# Shaping a minibinder against a STAS domain

The binder covered a largely helical surface of the STAS domain-containing protein from Oceanidesulfovibrio marinus, where leucine, isoleucine and methionine side chains lay among small, polar and charged residues.

Target sequence: MDVESNDLPTRRVHWRGDLVGDASGQIAQILDEAAENGLCELVLDIAGVEMVDSRGLSQLIGLGLALQREGGRLTIANPKSEIAALLAEMRLDSQFEVQEP

Starting 79-residue minibinder: SSIMERFSPRNLAILAGAATDALIELAKISKIKDKKEAEKEAKKVLDEFVKEYGKVLGKEDDKEEAYEFLEEVLDFLNN

The binder's first helix supplied much of the interface, joined by the loop before it and the end of the third helix. All structures and binding changes came from computational modelling, and none was measured. Each variant was made from the running best and compared with it.

## The first helix and its leading loop

Ala16→Phe replaced a first-helix alanine that grazed target Gly62 and Leu65. It made for a far worse predicted binder. The variant could not be placed reliably on the target, perhaps because the ring had no room between the helices.

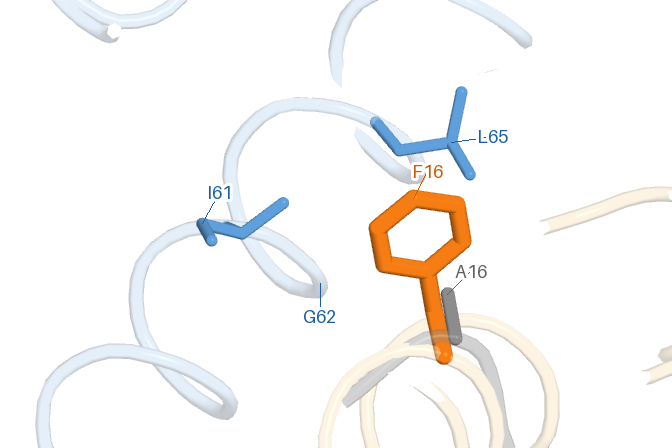
Ala16→Phe beside target Ile61, Gly62 and Leu65, with the old side chain gray, the new one orange and target residues blue. In every panel, a dashed line is a polar contact in that particular model; a bond that most other predictions lack is treated as absent in the text.

Met4→Arg changed a loop residue that rested on target Leu65 and made a backbone hydrogen bond to Arg69. The variant was expected to fall far short of the running best. No dependable binding geometry emerged. Arginine may have sacrificed a nonpolar contact while bringing like charges together.

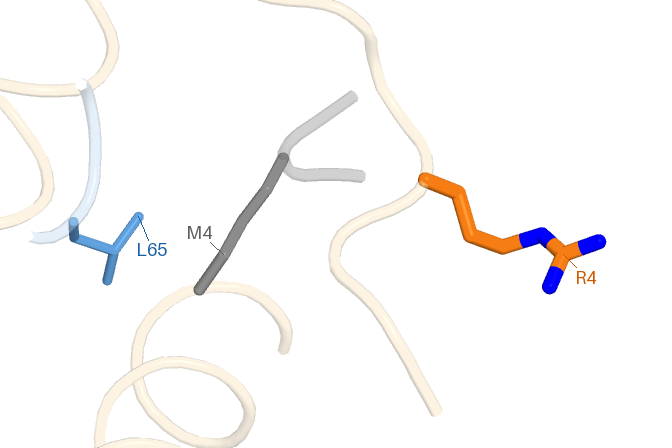
Met4→Arg laid onto the earlier design's pose, with target Leu65.

Ile24→Phe enlarged a first-helix residue that leaned on target Met90. It was predicted to enhance affinity and became the running best. The ring kept Met90 and also reached target Ser58 and Ile61, probably filling space that isoleucine had left open.

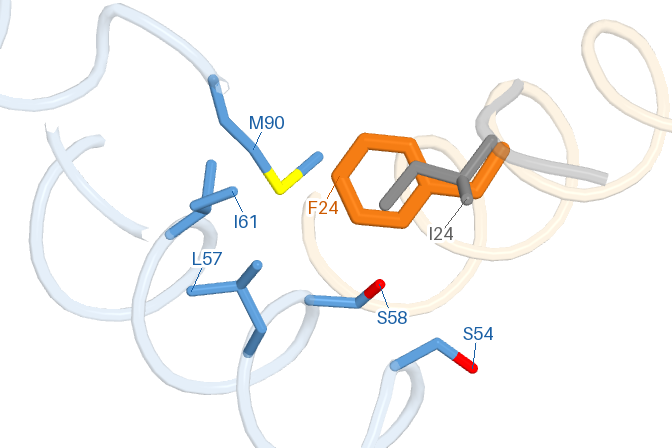
Ile24→Phe among target Ser54, Leu57, Ser58, Ile61 and Met90.

Gly17→Val added a side chain where the first helix skimmed target Ser58, Gln59 and Gly62. The modelled result was a far worse binder. Valine met Ser58 and Gln59, but binder Met4 and Leu12 lost target Leu65, and binder Arg10 lost target Ala28. The added bulk probably wedged the helices apart.

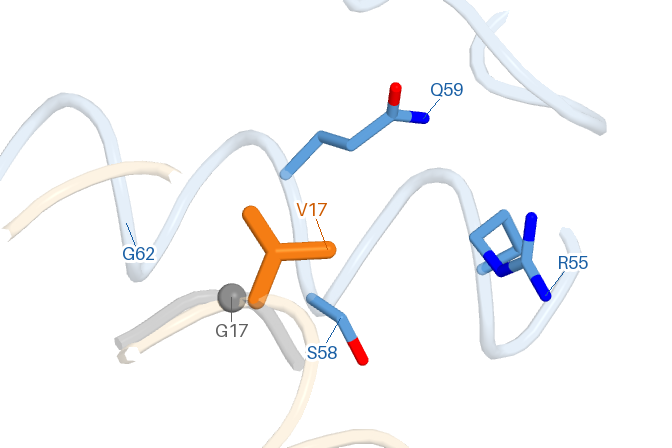
Gly17→Val facing target Arg55, Ser58, Gln59 and Gly62.

Met4→Ile put a branched side chain in place of the loop methionine lying against target Leu65. Expected binding fell far below the running best. Isoleucine kept the backbone hydrogen bond to target Arg69 but settled against that residue instead of Leu65. Hydrophobicity alone apparently could not replace methionine's reach and flexibility.

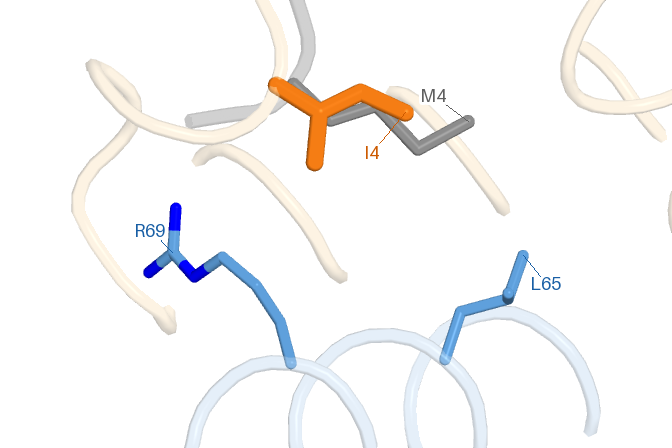
Met4→Ile with target Leu65 and Arg69.

Phe24→Val removed the ring spanning target Ser58, Ile61 and Met90. It was predicted to lower affinity. Valine held no lasting target contact, presumably being too short, and a new backbone hydrogen bond from binder Leu77 to target Gln95 did not make up the difference.

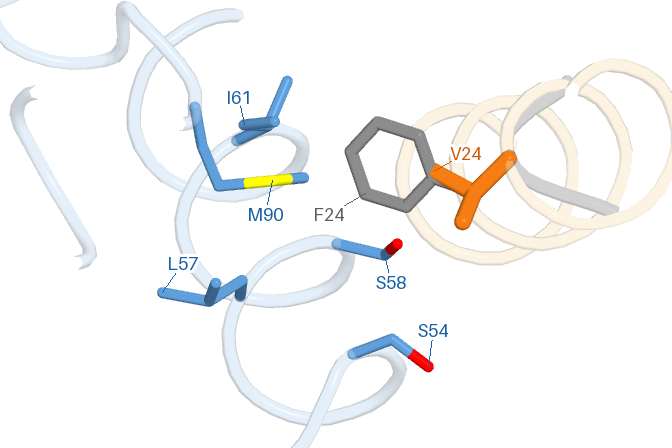
Phe24→Val opposite target Ser58, Ile61 and Met90.

Leu12→Thr altered a first-helix residue nestled against target Leu65, Ala66 and Arg69. This made for a worse binder in the model. Threonine retained only Ala66, although binder Met4 gained packing against Arg69. The shorter, more polar side chain likely left this patch poorly covered.

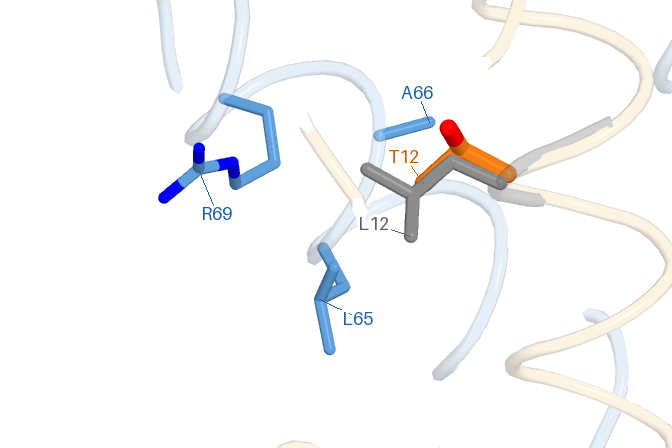
Leu12→Thr against target Leu65, Ala66 and Arg69.

Arg10→Ala trimmed a residue early in the first helix that lay on target Ala28. The variant was expected to bind less well than the running best. Alanine only brushed target Ala28 and Leu31, suggesting that length mattered. It also could not form the salt bridge to target Asp32 seen in the starting design.

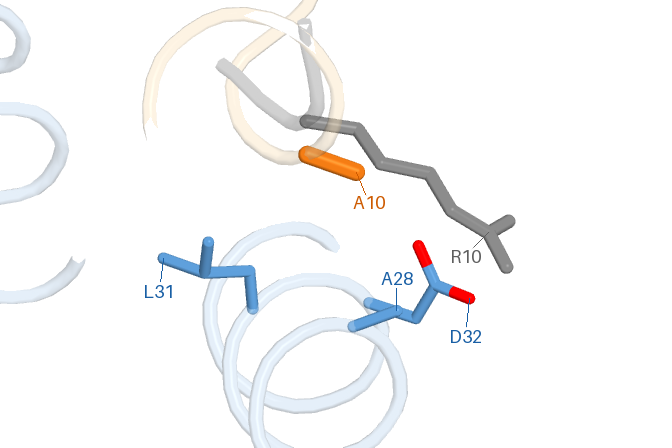
Arg10→Ala near target Ala28, Leu31 and Asp32.

Phe24→Glu introduced a charge where the ring covered target Ser58, Ile61 and Met90. Computed affinity dropped. Glutamate made only glancing contact with target Ser54, Ser58 and Met90. Binder Pro9 lost target Glu70, while binder Leu77 gained a backbone hydrogen bond to target Gln95. A carboxylate, costly to strip of water, probably suited this partly nonpolar patch poorly.

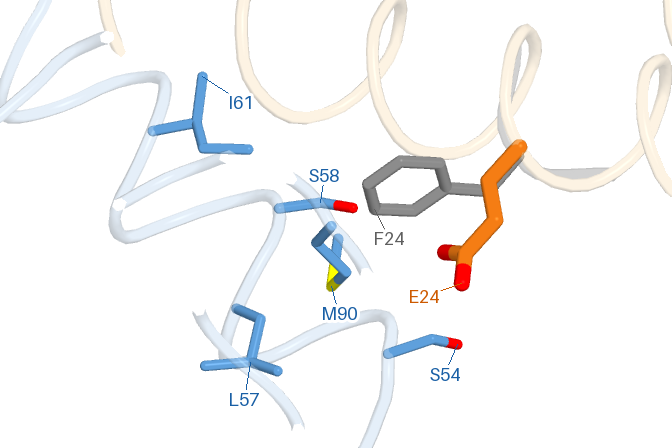
Phe24→Glu among target Ser54, Ser58, Ile61 and Met90.

Thr20→Leu enlarged a first-helix residue seated on target Ser58 and Ile61. It made for a far worse predicted binder. Leucine touched the same residues, and binder Leu77 gained a backbone hydrogen bond to target Gln95, so the contacts did not explain the loss.

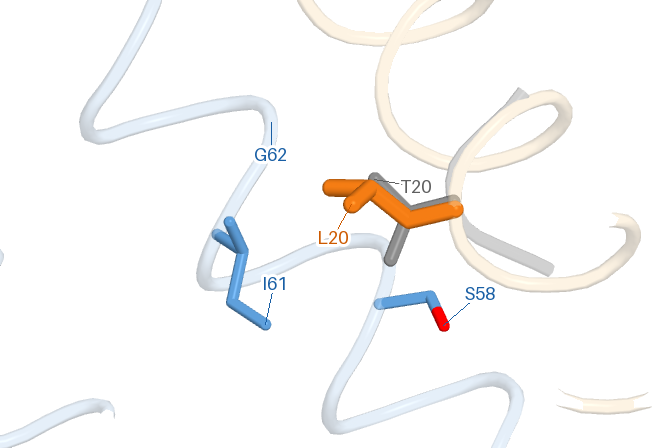
Thr20→Leu beside target Ser58, Ile61 and Gly62.

## The third helix and the tail

Phe76→Trp expanded a third-helix ring that contacted target Leu65, Gln68 and Phe96, with a backbone hydrogen bond to Gln95. The variant was expected to roughly equal the running best and was not kept. Tryptophan added packing against target Ile61 and Gln95 and a hydrogen bond to Gln68, a reminder that extra contacts need not improve predicted binding.

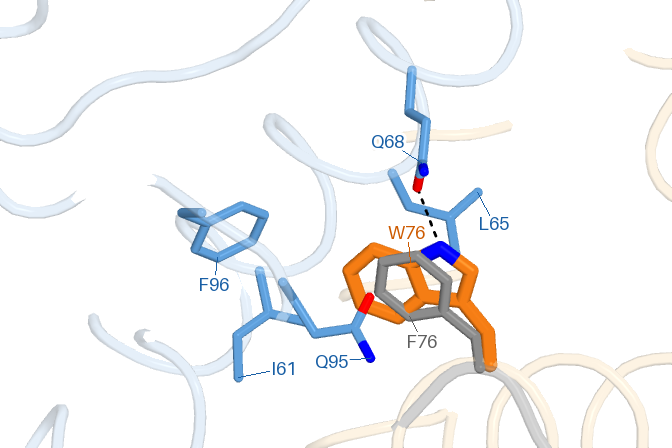
Phe76→Trp with target Ile61, Leu65, Gln68, Gln95 and Phe96.

Asn79→Glu changed the binder's last residue, which had a backbone hydrogen bond to target Gln95. It was predicted to preserve affinity, and asparagine stayed. Glutamate merely grazed Gln95, so that bond probably contributed little, as is common at flexible chain ends.

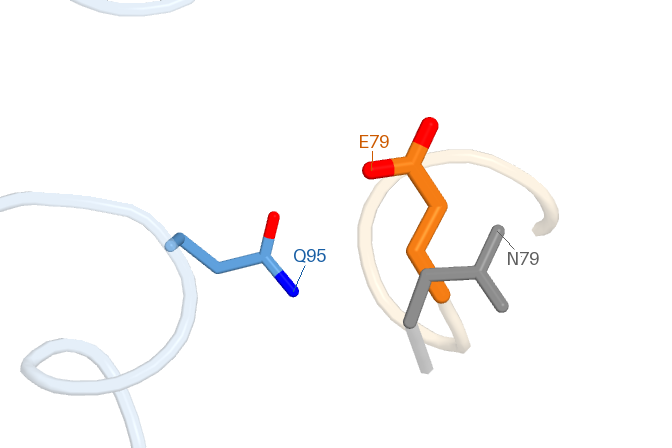
Asn79→Glu beside target Gln95.

## Along the target helix from Ser54 to Gln68

Asp21→Tyr replaced a first-helix residue that made a backbone hydrogen bond to target Ser58. The model gave a better binder, and Tyr21 joined Phe24 in the running best. Tyrosine kept the bond and lay against target Ser54 and Arg55, while binder Ile14 gained target Ser24. The broad ring likely helped by covering surface that aspartate could not.

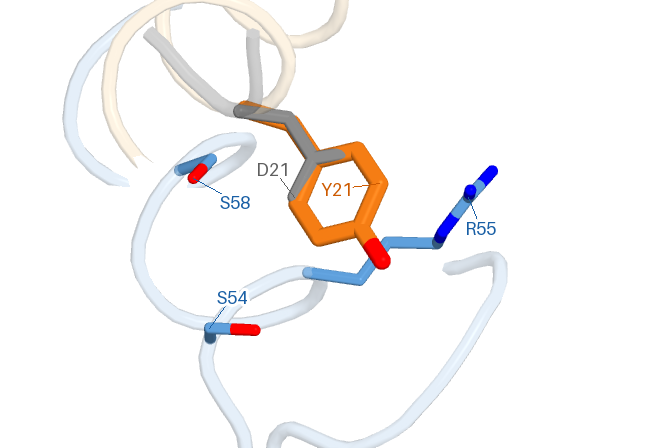
Asp21→Tyr with target Ser54, Arg55 and Ser58.

Phe76→Trp returned in this new background, where phenylalanine touched target Leu65 and Gln68. Expected binding again about matched the running best, so phenylalanine remained. Tryptophan added target Ile61 and a hydrogen bond to Gln68, and binder Pro9 reached target Leu39. The new bond may simply have replaced one to water.

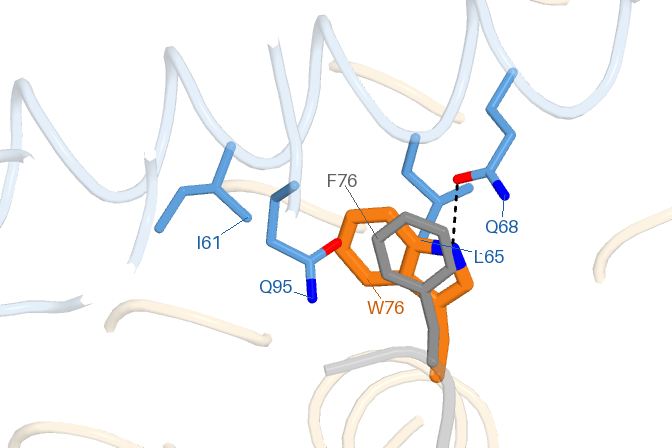
Phe76→Trp with target Ile61, Leu65, Gln68 and Gln95.

Gly17→Ile placed a branched side chain where glycine lightly touched target Ser58, Gln59 and Gly62. It was predicted to lower affinity sharply. Isoleucine pressed on Ser58 and Gln59, and binder Phe24 and Phe76 gained contacts. However, binder Arg10 lost target Ala28, Ile14 lost target Ser24, and Tyr21 lost its bond to target Ser58. As with valine, bulk here seemed to unseat the helix.

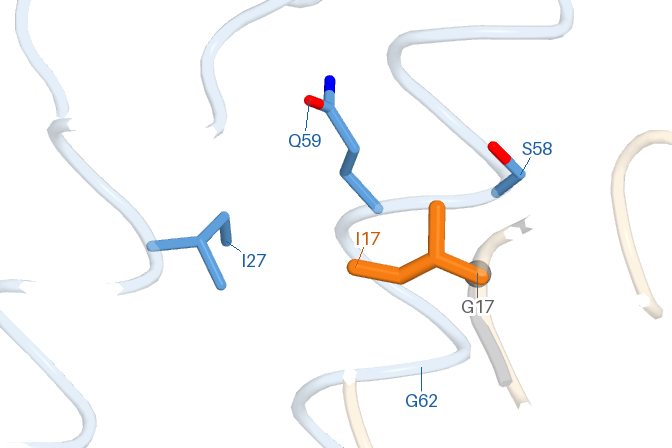
Gly17→Ile facing target Ile27, Ser58, Gln59 and Gly62.

## On and around the first helix

Gly54→Asn changed a residue in the binder's second helix that had no persistent target contact. It made for an essentially unchanged predicted binder and was not kept. Asparagine also stayed clear of the target, which probably explained the result. Elsewhere, the backbone bond to target Ser58 moved from binder Tyr21 to Gly17, and binder Ile14 lost target Ser24.

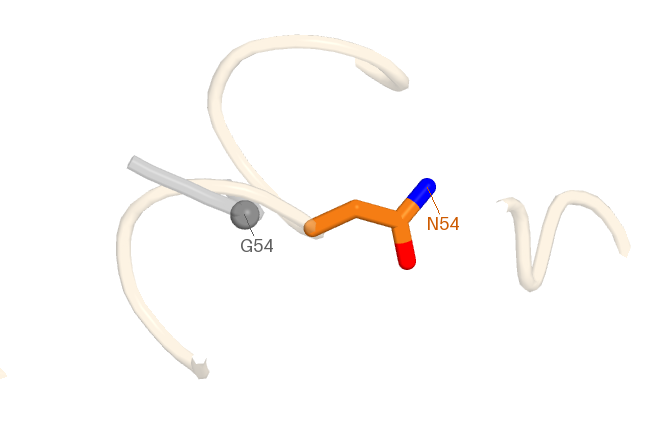
Gly54→Asn, with no target residue close enough to draw.

Ala18→Leu enlarged a first-helix residue with no stable partner on the target. The variant was expected to bind about as well as the running best, and alanine stayed. Leucine only skimmed target Gln59, suggesting that it pointed mostly away from the interface.

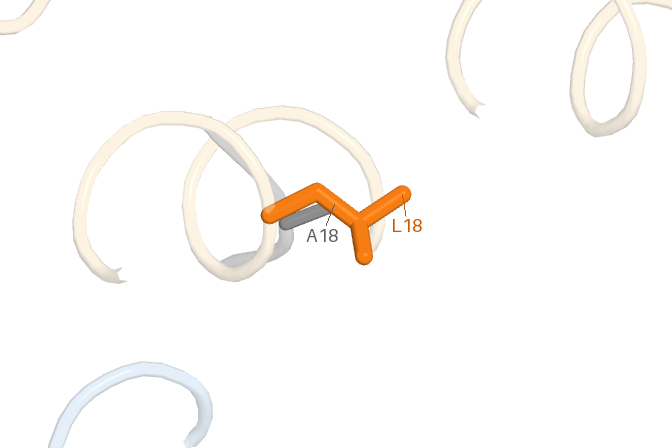
Ala18→Leu, with no target residue near enough to show.

Ala13→Glu changed a first-helix residue in light contact with target Ile27, Leu31, Gly62, Leu63 and Ala66. Computed affinity was about the same, and the mutation was not carried forward. Glutamate fitted against all but Ala66, and binder Phe24 gained target Ser54 and Leu57. Binder Ile14 lost target Ser24, and the bond to target Ser58 again moved to binder Gly17. The cost of burying a charge may have offset the added packing.

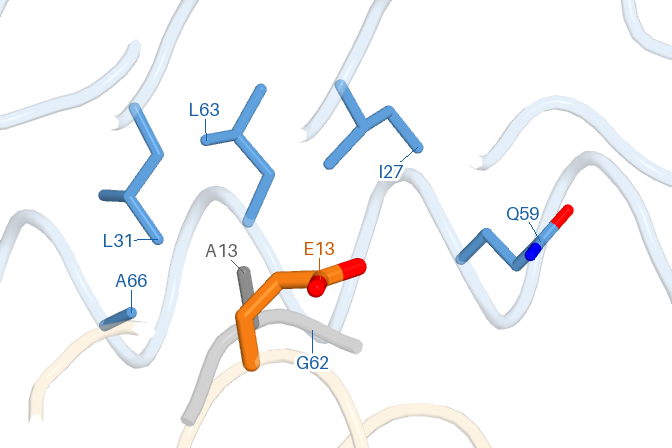
Ala13→Glu among target Ile27, Leu31, Gly62, Leu63 and Ala66.

Ser8→Thr added a methyl group to a loop residue that brushed target Arg69. The modelled binder was effectively unchanged, so serine stayed. Threonine touched Arg69 just as lightly. Binder Ile14 lost target Ser24 once more, suggesting that this contact was dispensable.

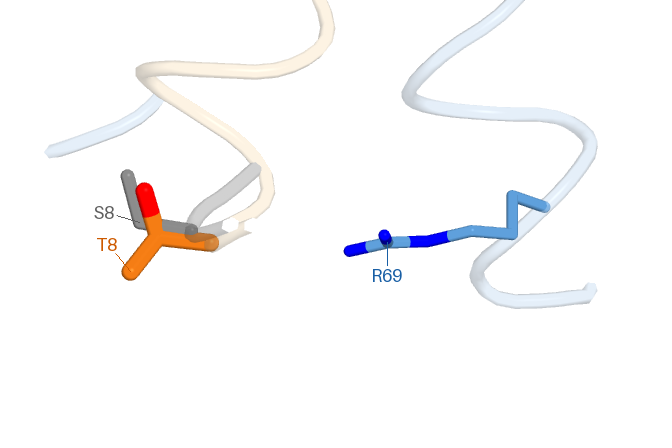
Ser8→Thr beside target Arg69.

## The whole interface

The best design carried Asp21→Tyr/Ile24→Phe. It was predicted to bind far better than the start, with a confidently modelled interface.

Final sequence: SSIMERFSPRNLAILAGAATYALFELAKISKIKDKKEAEKEAKKVLDEFVKEYGKVLGKEDDKEEAYEFLEEVLDFLNN

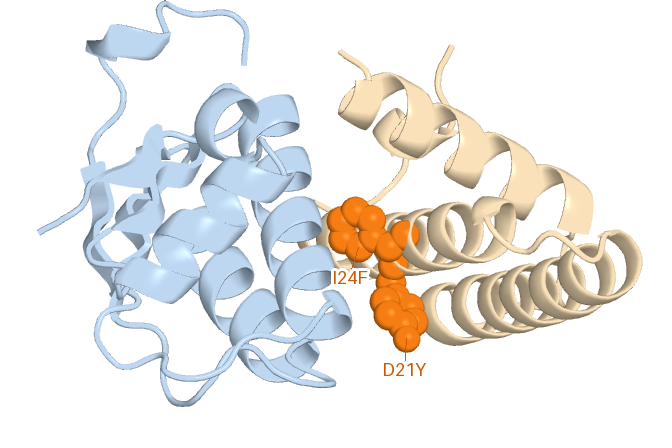
The final complex, with the target pale blue, the binder pale orange and the side chains changed from the start as orange spheres.

The predictions favored aromatic rings at binder positions 21 and 24: tyrosine over target Ser54 and Arg55, and phenylalanine across target Ser58, Ile61 and Met90. They also favored keeping the reach of the binder's nonpolar Met4 and Leu12 around target Leu65, and its long, positive Arg10 near target Ala28 and Asp32. Either phenylalanine or tryptophan served at binder position 76.

Where the helices ran close together, the predictions preferred the binder's small Ala16, Gly17 and Thr20. The changes they disfavored were added bulk at those positions, a short or acidic residue at binder position 24, shorter side chains at 10 and 12, and arginine or isoleucine at 4.